# Design review: a minibinder against a Pseudomonadota lactonase

The starting design was an 81-residue helical minibinder that rested against its target, a lactonase from Pseudomonadota, mainly through helices 1, 3 and 4. No binder here was made or assayed; all structures and binding effects are predictions.

Target sequence: MNPDGSTPVVVLKPEQGFVPNDLVFDKFGGFYFTDFRGNSTTPAGGVYYMAPADRTITPVLQRLSLANGIGLSPDGTTLWVTESGRNLLHKIKLSDATTIAPLGSSIPYRFTGPAPDSLRVDREGNVYVAMMRQGRVMTFAPDGVPIGQILVPKRDQGGNLLSASVALSPTTRDIYIVSADSRATGTAGIFRAASVAPGFKLYSHD

Starting design: SSGDMSREELIEYILDIAMPYPKGGNHADLVEKILAAKNEEELEDALKEVEKAMANADEEEKQFLRFLIKLIAFLMQGFSS

The two are predicted to dock like this:
Amino acid sequence: MNPDGSTPVVVLKPEQGFVPNDLVFDKFGGFYFTDFRGNSTTPAGGVYYMAPADRTITPVLQRLSLANGIGLSPDGTTLWVTESGRNLLHKIKLSDATTIAPLGSSIPYRFTGPAPDSLRVDREGNVYVAMMRQGRVMTFAPDGVPIGQILVPKRDQGGNLLSASVALSPTTRDIYIVSADSRATGTAGIFRAASVAPGFKLYSHD
Amino acid sequence: SSGDMSREELIEYILDIAMPYPKGGNHADLVEKILAAKNEEELEDALKEVEKAMANADEEEKQFLRFLIKLIAFLMQGFSS
Repeated sequence: MNPDGSTPVVVLKPEQGFVPNDLVFDKFGGFYFTDFRGNSTTPAGGVYYMAPADRTITPVLQRLSLANGIGLSPDGTTLWVTESGRNLLHKIKLSDATTIAPLGSSIPYRFTGPAPDSLRVDREGNVYVAMMRQGRVMTFAPDGVPIGQILVPKRDQGGNLLSASVALSPTTRDIYIVSADSRATGTAGIFRAASVAPGFKLYSHD
Repeated sequence: SSGDMSREELIEYILDIAMPYPKGGNHADLVEKILAAKNEEELEDALKEVEKAMANADEEEKQFLRFLIKLIAFLMQGFSS
């Protein structure tokens, strides 16, 4: 989408193209995105970074099954990713935007699924993972230890189980949870609850 | 920051490279509504339209619509005070 109609340089484009699911901007104006592809036995997805200056797309983490939620720690050095196809929470220490630090990758939590979906990180480094089909958001400390959960209303009655996405207020202790009831159309809503800490501003181009 | 893509332009770019649908399709108005939303209520209205589209979508269209749900959540961060 350059002014002359040419496409940006794509360094590592899968033959079938990307299926982006979630993204997070860094402080330089680039962004990481998840490629939501594969299944439990075919890890065809991954995490890619688009550079702000030249729009180059570089792989960061490959061979993920249905890479889904993604977030950055406040200092930008830790990348968190959910892998829906294998029910994993990834914690990735970065030495630069596209390089995993030596011994920097770990899996601090394996979910009982299905399935981890959207992910957000607050200003204290806590991690919030929407559990699709479970009607809840799980909360993790910065080291990846689970420290709590938030239940969406009517979960105990089988309602609002499609909890797919979360967002954090950058200034207040508010978390927004996007969910819907699988038993009826028109039930999608945004539910509000308290977070452990506020989020933070990710990027301002201006 | 002349020369760099805005956040909205980057989002639209990633949609273009992953989107199998013609730009003028059923979802172009929905993308515009989401990106132009000025408050939580407008984003919730867009979310309900995404849910309606999801009900009759094939799997490829559902993947696009799931991305729009993540985009709605991302944009909610901009309205929190």

Helix 1 lay across a hydrophobic patch including target Phe25, Phe31, Phe33 and Met50, while helix 3 met target Val178 and Ala188. Helix 4 crossed a polar site around target Asn21 and Asp117, and the tail reached target Tyr176.

## The polar site and its flanks

The first design carried p.Lys70Tyr in helix 4. The lysine had hydrogen-bonded to target Asn21 and Asn68, formed a salt bridge with Asp117, and touched Asp22 and Ser118. The predicted effect was strongly negative. No reliable pose emerged, probably because a rigid, neutral ring could not replace a flexible, charged hydrogen-bond donor.

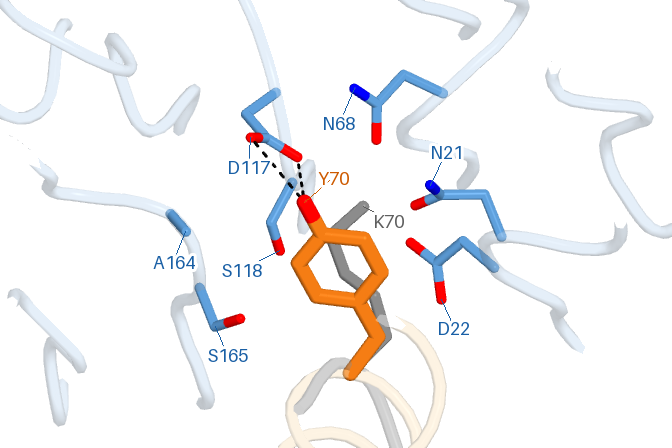
Binder p.Lys70Tyr, old side chain gray and new orange, with target residues including Asn21, Asn68 and Asp117 in blue. Each close-up shows one of several predicted models, with close polar atoms joined by dashes; a bond that most other predictions lack is treated as absent in the text.

In helix 1, p.Arg7Glu reversed the charge of a residue lying against target Phe25. Its predicted effect was neutral. Glu7 found no lasting partner, and binder Asp4 left target His205, suggesting that neither original contact mattered much.

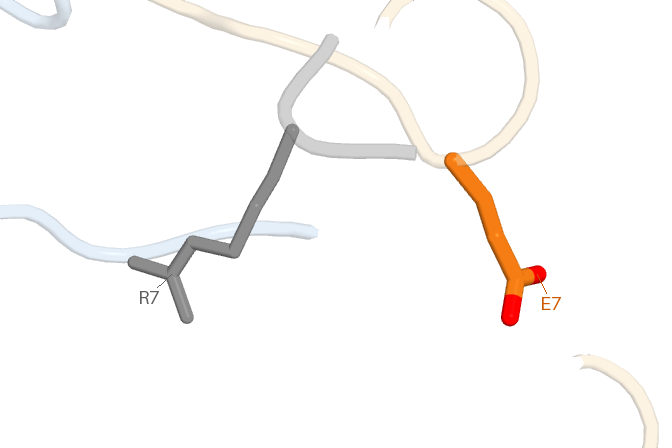
Binder p.Arg7Glu, with the old binder overlaid on the new pose and no target residue near enough to draw.

The substitution p.Asp4Thr altered the N-terminal loop residue that touched target His205, and had a negative predicted effect. The binder could not be placed with confidence. Losing His205 is an unconvincing explanation, since the previous design had shed that contact without cost.

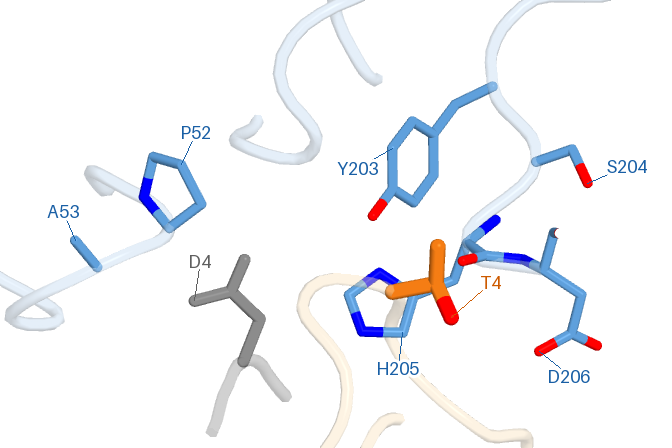
Binder p.Asp4Thr, overlaid on the earlier pose near target Pro52, Ser204 and His205.

With p.Tyr13Phe, a helix 1 ring resting on target Met50 lost its hydroxyl. The prediction was negative. Phe13 kept Met50 and added target Arg55, while binder Gln77 gained target Leu168, so the contacts did not explain the decline.

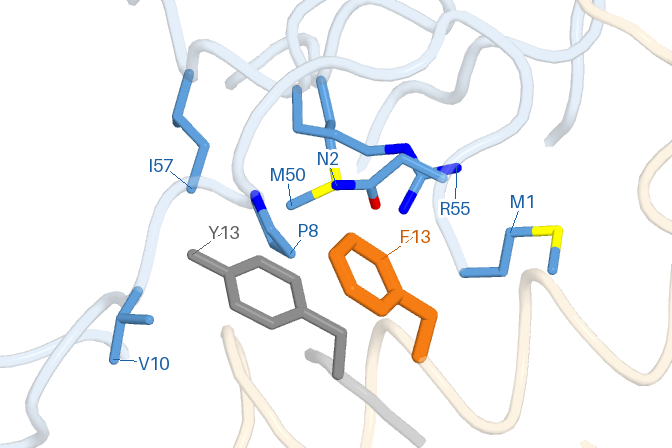
Binder p.Tyr13Phe beside target Met50, Arg55 and Ile57.

Back in helix 4, p.Gln77Met replaced an amide that hydrogen-bonded to target Arg120 and touched Ala167. The predicted effect was negative. Met77 only grazed target Ala167, Leu168, Pro170 and Phe200. The lost hydrogen bond may have outweighed new links from binder Tyr13 and Asp16 to target Pro52 and Arg55.

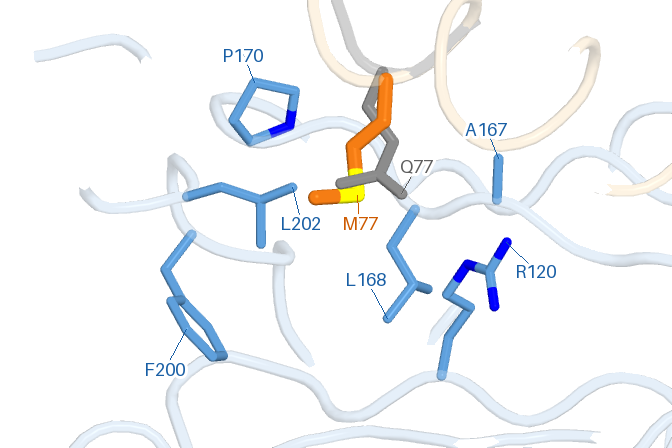
Binder p.Gln77Met among target Arg120, Ala167, Leu168 and Pro170.

## The aromatic patch and the helix 4 face

One design combined p.Asp4Asn, p.Ile14Phe, p.Glu40Gln and p.Gly78Arg. Binder Asp4 had touched target His205, Ile14 had sat against target Pro20, Phe31 and Phe33, Glu40 had formed a salt bridge with target Arg192, and Gly78 had lacked a steady partner. Together they had a positive predicted effect, and this design became the parent sequence.

Phe14 kept the isoleucine's partners and added target Met50. Asn4 held no lasting contact, Gln40 skimmed target Tyr176 and Ile190, and Arg78 brushed target Ser204. The larger ring plausibly covered the aromatic patch better, but no single substitution could be credited.

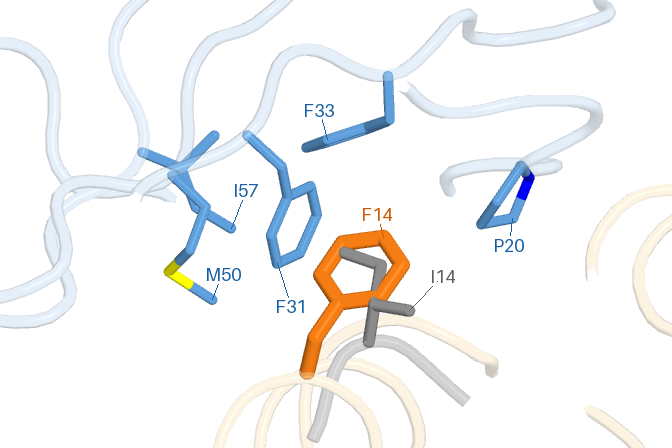
Binder p.Ile14Phe with target Pro20, Phe31, Phe33 and Met50.

Next, p.Ala18Leu enlarged a helix 1 residue that just reached target Phe18. The predicted effect was negligible, and the parent sequence stayed. Leu18 contacted target Pro14, Phe18, Phe33 and Ile57, but binder Gln77 lost target Ala167, possibly offsetting the added packing.

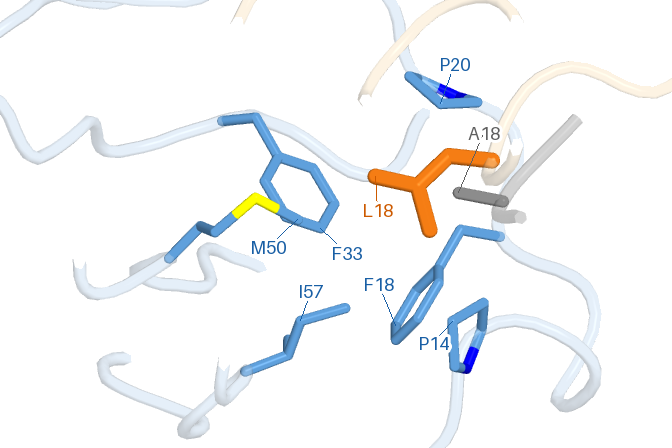
Binder p.Ala18Leu near target Pro14, Phe18, Phe33 and Ile57.

The substitution p.Gln77Trp put a bulky ring where glutamine leaned on target Ala167. This was predicted to have a negative effect. Trp77 met target Pro170 instead. Taken with the methionine result, this suggested that the site suited a polar amide better than a hydrophobic group.

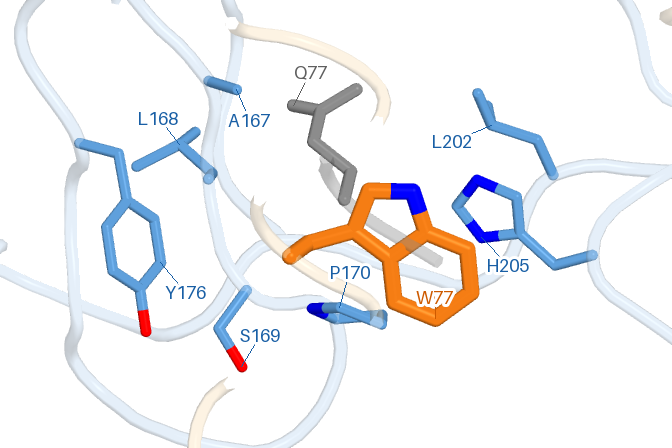
Binder p.Gln77Trp beside target Ala167, Pro170 and His205.

Another design joined p.Phe14Val, p.Ile17Phe, p.Pro20Asn and p.Ala73Asp. Binder Phe14 had covered the aromatic patch, Ile17 had grazed target Met50 and Ile57, binder Pro20 had no steady contact, and Ala73 had lightly touched a surface including target Val166, Ala167 and Val178. The predicted effect was large and negative, with no dependable pose. Shrinking residue 14 or burying a charge at 73 could have been responsible, though neither was isolated.

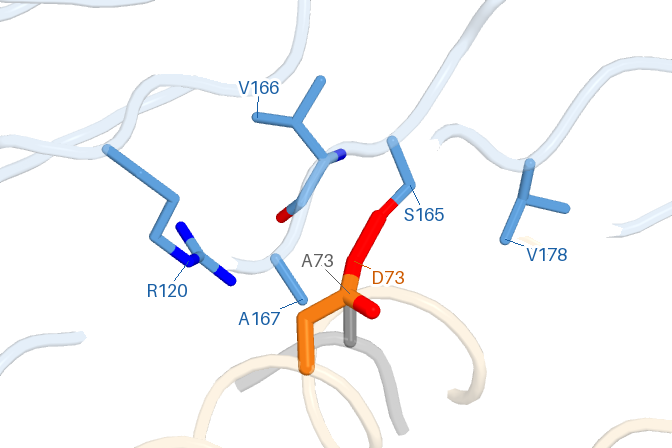
Binder p.Ala73Asp facing target Arg120, Val166, Ala167 and Val178.

In p.Lys70Leu, an aliphatic side chain replaced the lysine bonded to target Asn21, Asn68 and Asp117. A strongly negative predicted effect followed, and the binder's position became uncertain. Leucine can make neither side-chain hydrogen bonds nor a salt bridge, so it probably left this polar site unsatisfied.

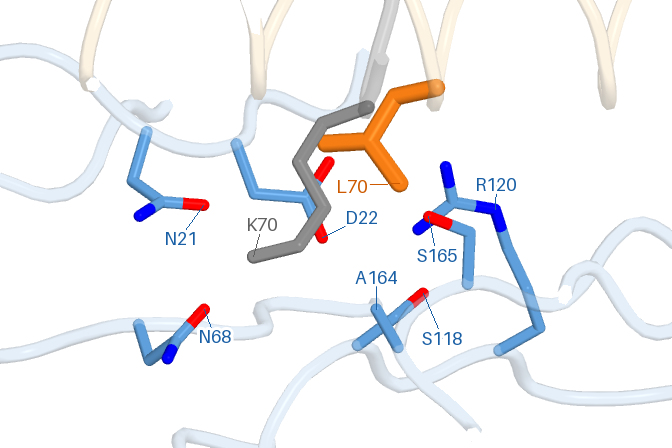
Binder p.Lys70Leu among target Asn21, Asp22, Asn68 and Ser118.

Near the N-terminus, p.Ser2Gln lengthened a residue hydrogen-bonded to target Arg55. The prediction was essentially unchanged. Gln2 had no stable partner, while binder Ala18 settled against target Phe18. A hydrogen bond from a likely mobile terminus may have been worth little.

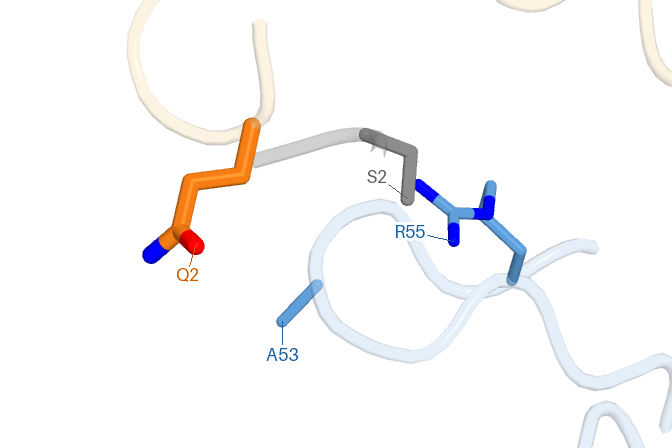
Binder p.Ser2Gln near target Ala53 and Arg55.

The design with p.Ala18Ile placed a branched side chain where alanine had brushed target Phe18. Its predicted effect was neutral, so alanine remained. Ile18 reached target Phe33, Met50 and Ile57, but binder Phe14 lost target Met50 and Gln77 lost target Ala167. Like leucine, it seemed to trade some contacts for others.

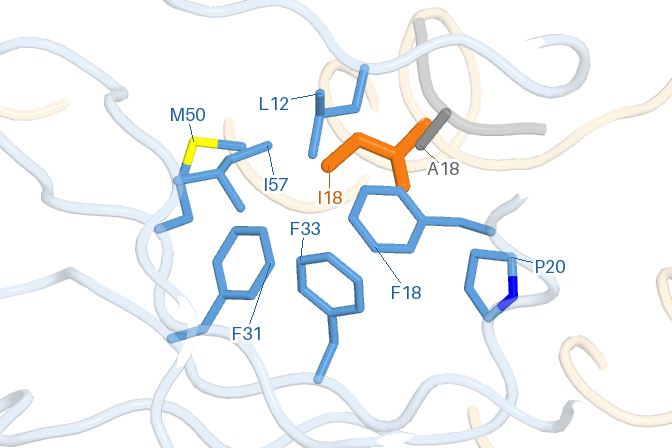
Binder p.Ala18Ile with target Phe18, Phe33, Met50 and Ile57.

## The interface rim, polar site and supporting helix

In the C-terminal tail, p.Ser80Leu replaced a serine that only skimmed target Ser169, Pro170 and Thr171. The predicted effect was strongly positive, making this the parent sequence. Leu80 packed against target Ala167, Ser169 and Tyr176, and binder Phe74 gained target Leu202. Burying nonpolar surface there apparently outweighed the contacts helix 3 lost with target Gly186 and Ala188.

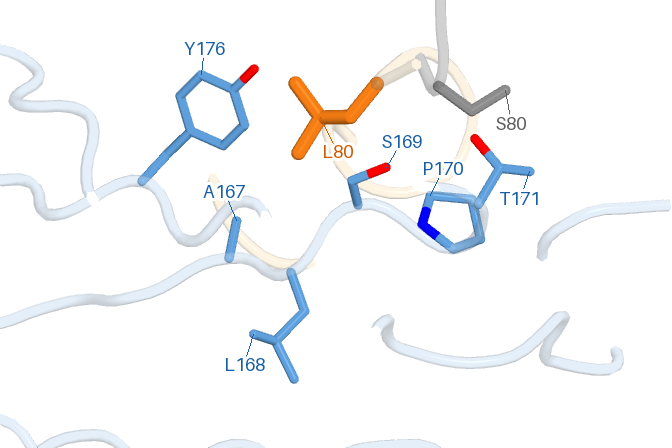
Binder p.Ser80Leu beside target Ala167, Ser169 and Tyr176.

Early in helix 1, p.Arg7Pro exchanged the arginine lying on target Phe25 for a compact ring. The effect was predicted to be positive, and proline joined the parent sequence. Pro7 kept Phe25 and added target Ser204, whose backbone now hydrogen-bonded to binder Arg78. Because glutamate had been neutral, removing arginine alone seemed insufficient; proline may have packed more snugly and steadied the helix's first turn.

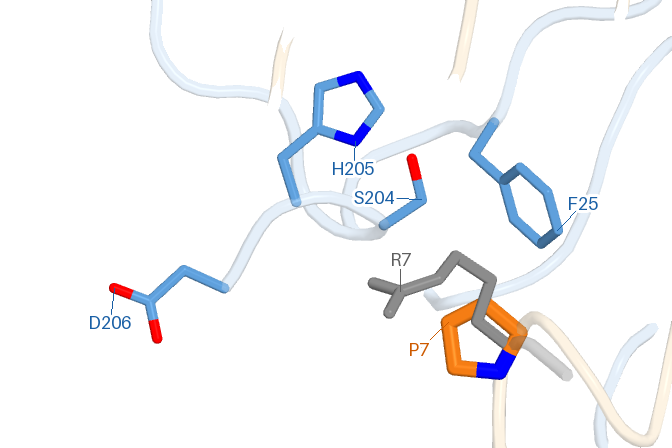
Binder p.Arg7Pro near target Phe25, Ser204 and His205.

On this parent sequence, p.Lys70Tyr again replaced the lysine linking target Asn21, Asn68 and Asp117. The predicted effect was markedly negative. Tyr70 did find a pose, hydrogen-bonding to target Asp117, but the salt bridge and both asparagine hydrogen bonds were gone. As with leucine, the missing ammonium group was the likely cause.

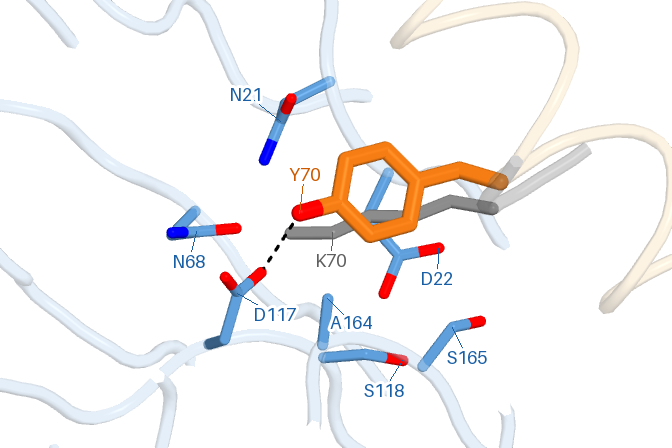
Binder p.Lys70Tyr among target Asn21, Asn68, Asp117 and Ser165.

In helix 2, p.Leu35Arg changed a residue with no steady target contact. A large negative effect was predicted. Arg35 also stayed clear of the target, yet binder Phe14 lost target Ile57, Met19 lost target Pro20, and Ala18 lost its backbone hydrogen bond to target Phe18. The charge may have disturbed the internal packing that positioned helix 1.

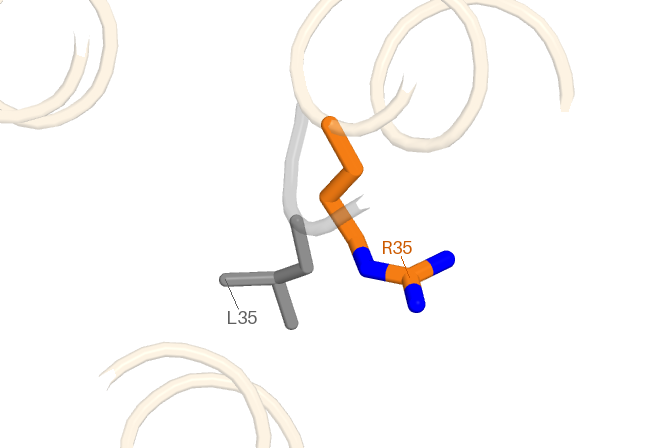
Binder p.Leu35Arg, with no target residue close enough to show.

## The whole interface

The best design carried p.Asp4Asn, p.Arg7Pro, p.Ile14Phe, p.Glu40Gln, p.Gly78Arg and p.Ser80Leu. Relative to the start, their predicted effect was strongly positive, and the interface was modelled with confidence.

Final design: SSGNMSPEELIEYFLDIAMPYPKGGNHADLVEKILAAKNQEELEDALKEVEKAMANADEEEKQFLRFLIKLIAFLMQRFLS

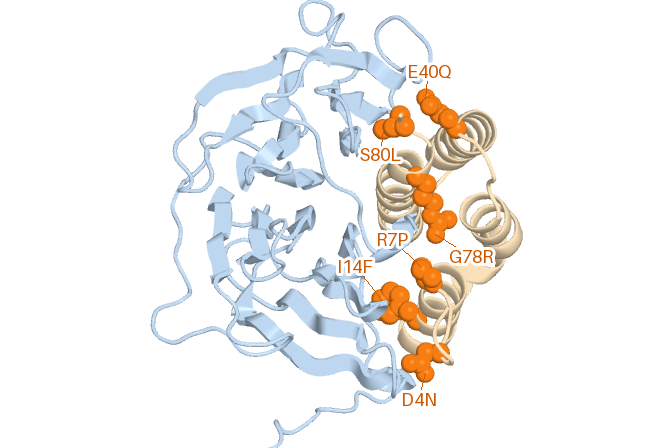
The final complex, with the target pale blue, the binder pale orange and side chains that differ from the start as orange spheres.

The predictions favored a charged anchor with hydrophobic packing on either side. The clearest preference was for lysine at binder position 70, engaging target Asn21, Asn68 and Asp117. They also favored leucine at 80 against target Tyr176, proline at 7 against target Phe25, tyrosine over phenylalanine at 13, and glutamine at 77. Binder Phe14 covered target Phe31 and Phe33, although its support came only from combined substitutions.

The predictions argued against tyrosine or leucine at binder position 70, large hydrophobic groups at 77, and arginine at 35, even though that position lay outside the interface. Extra bulk at 18 made new contacts without improving predicted binding.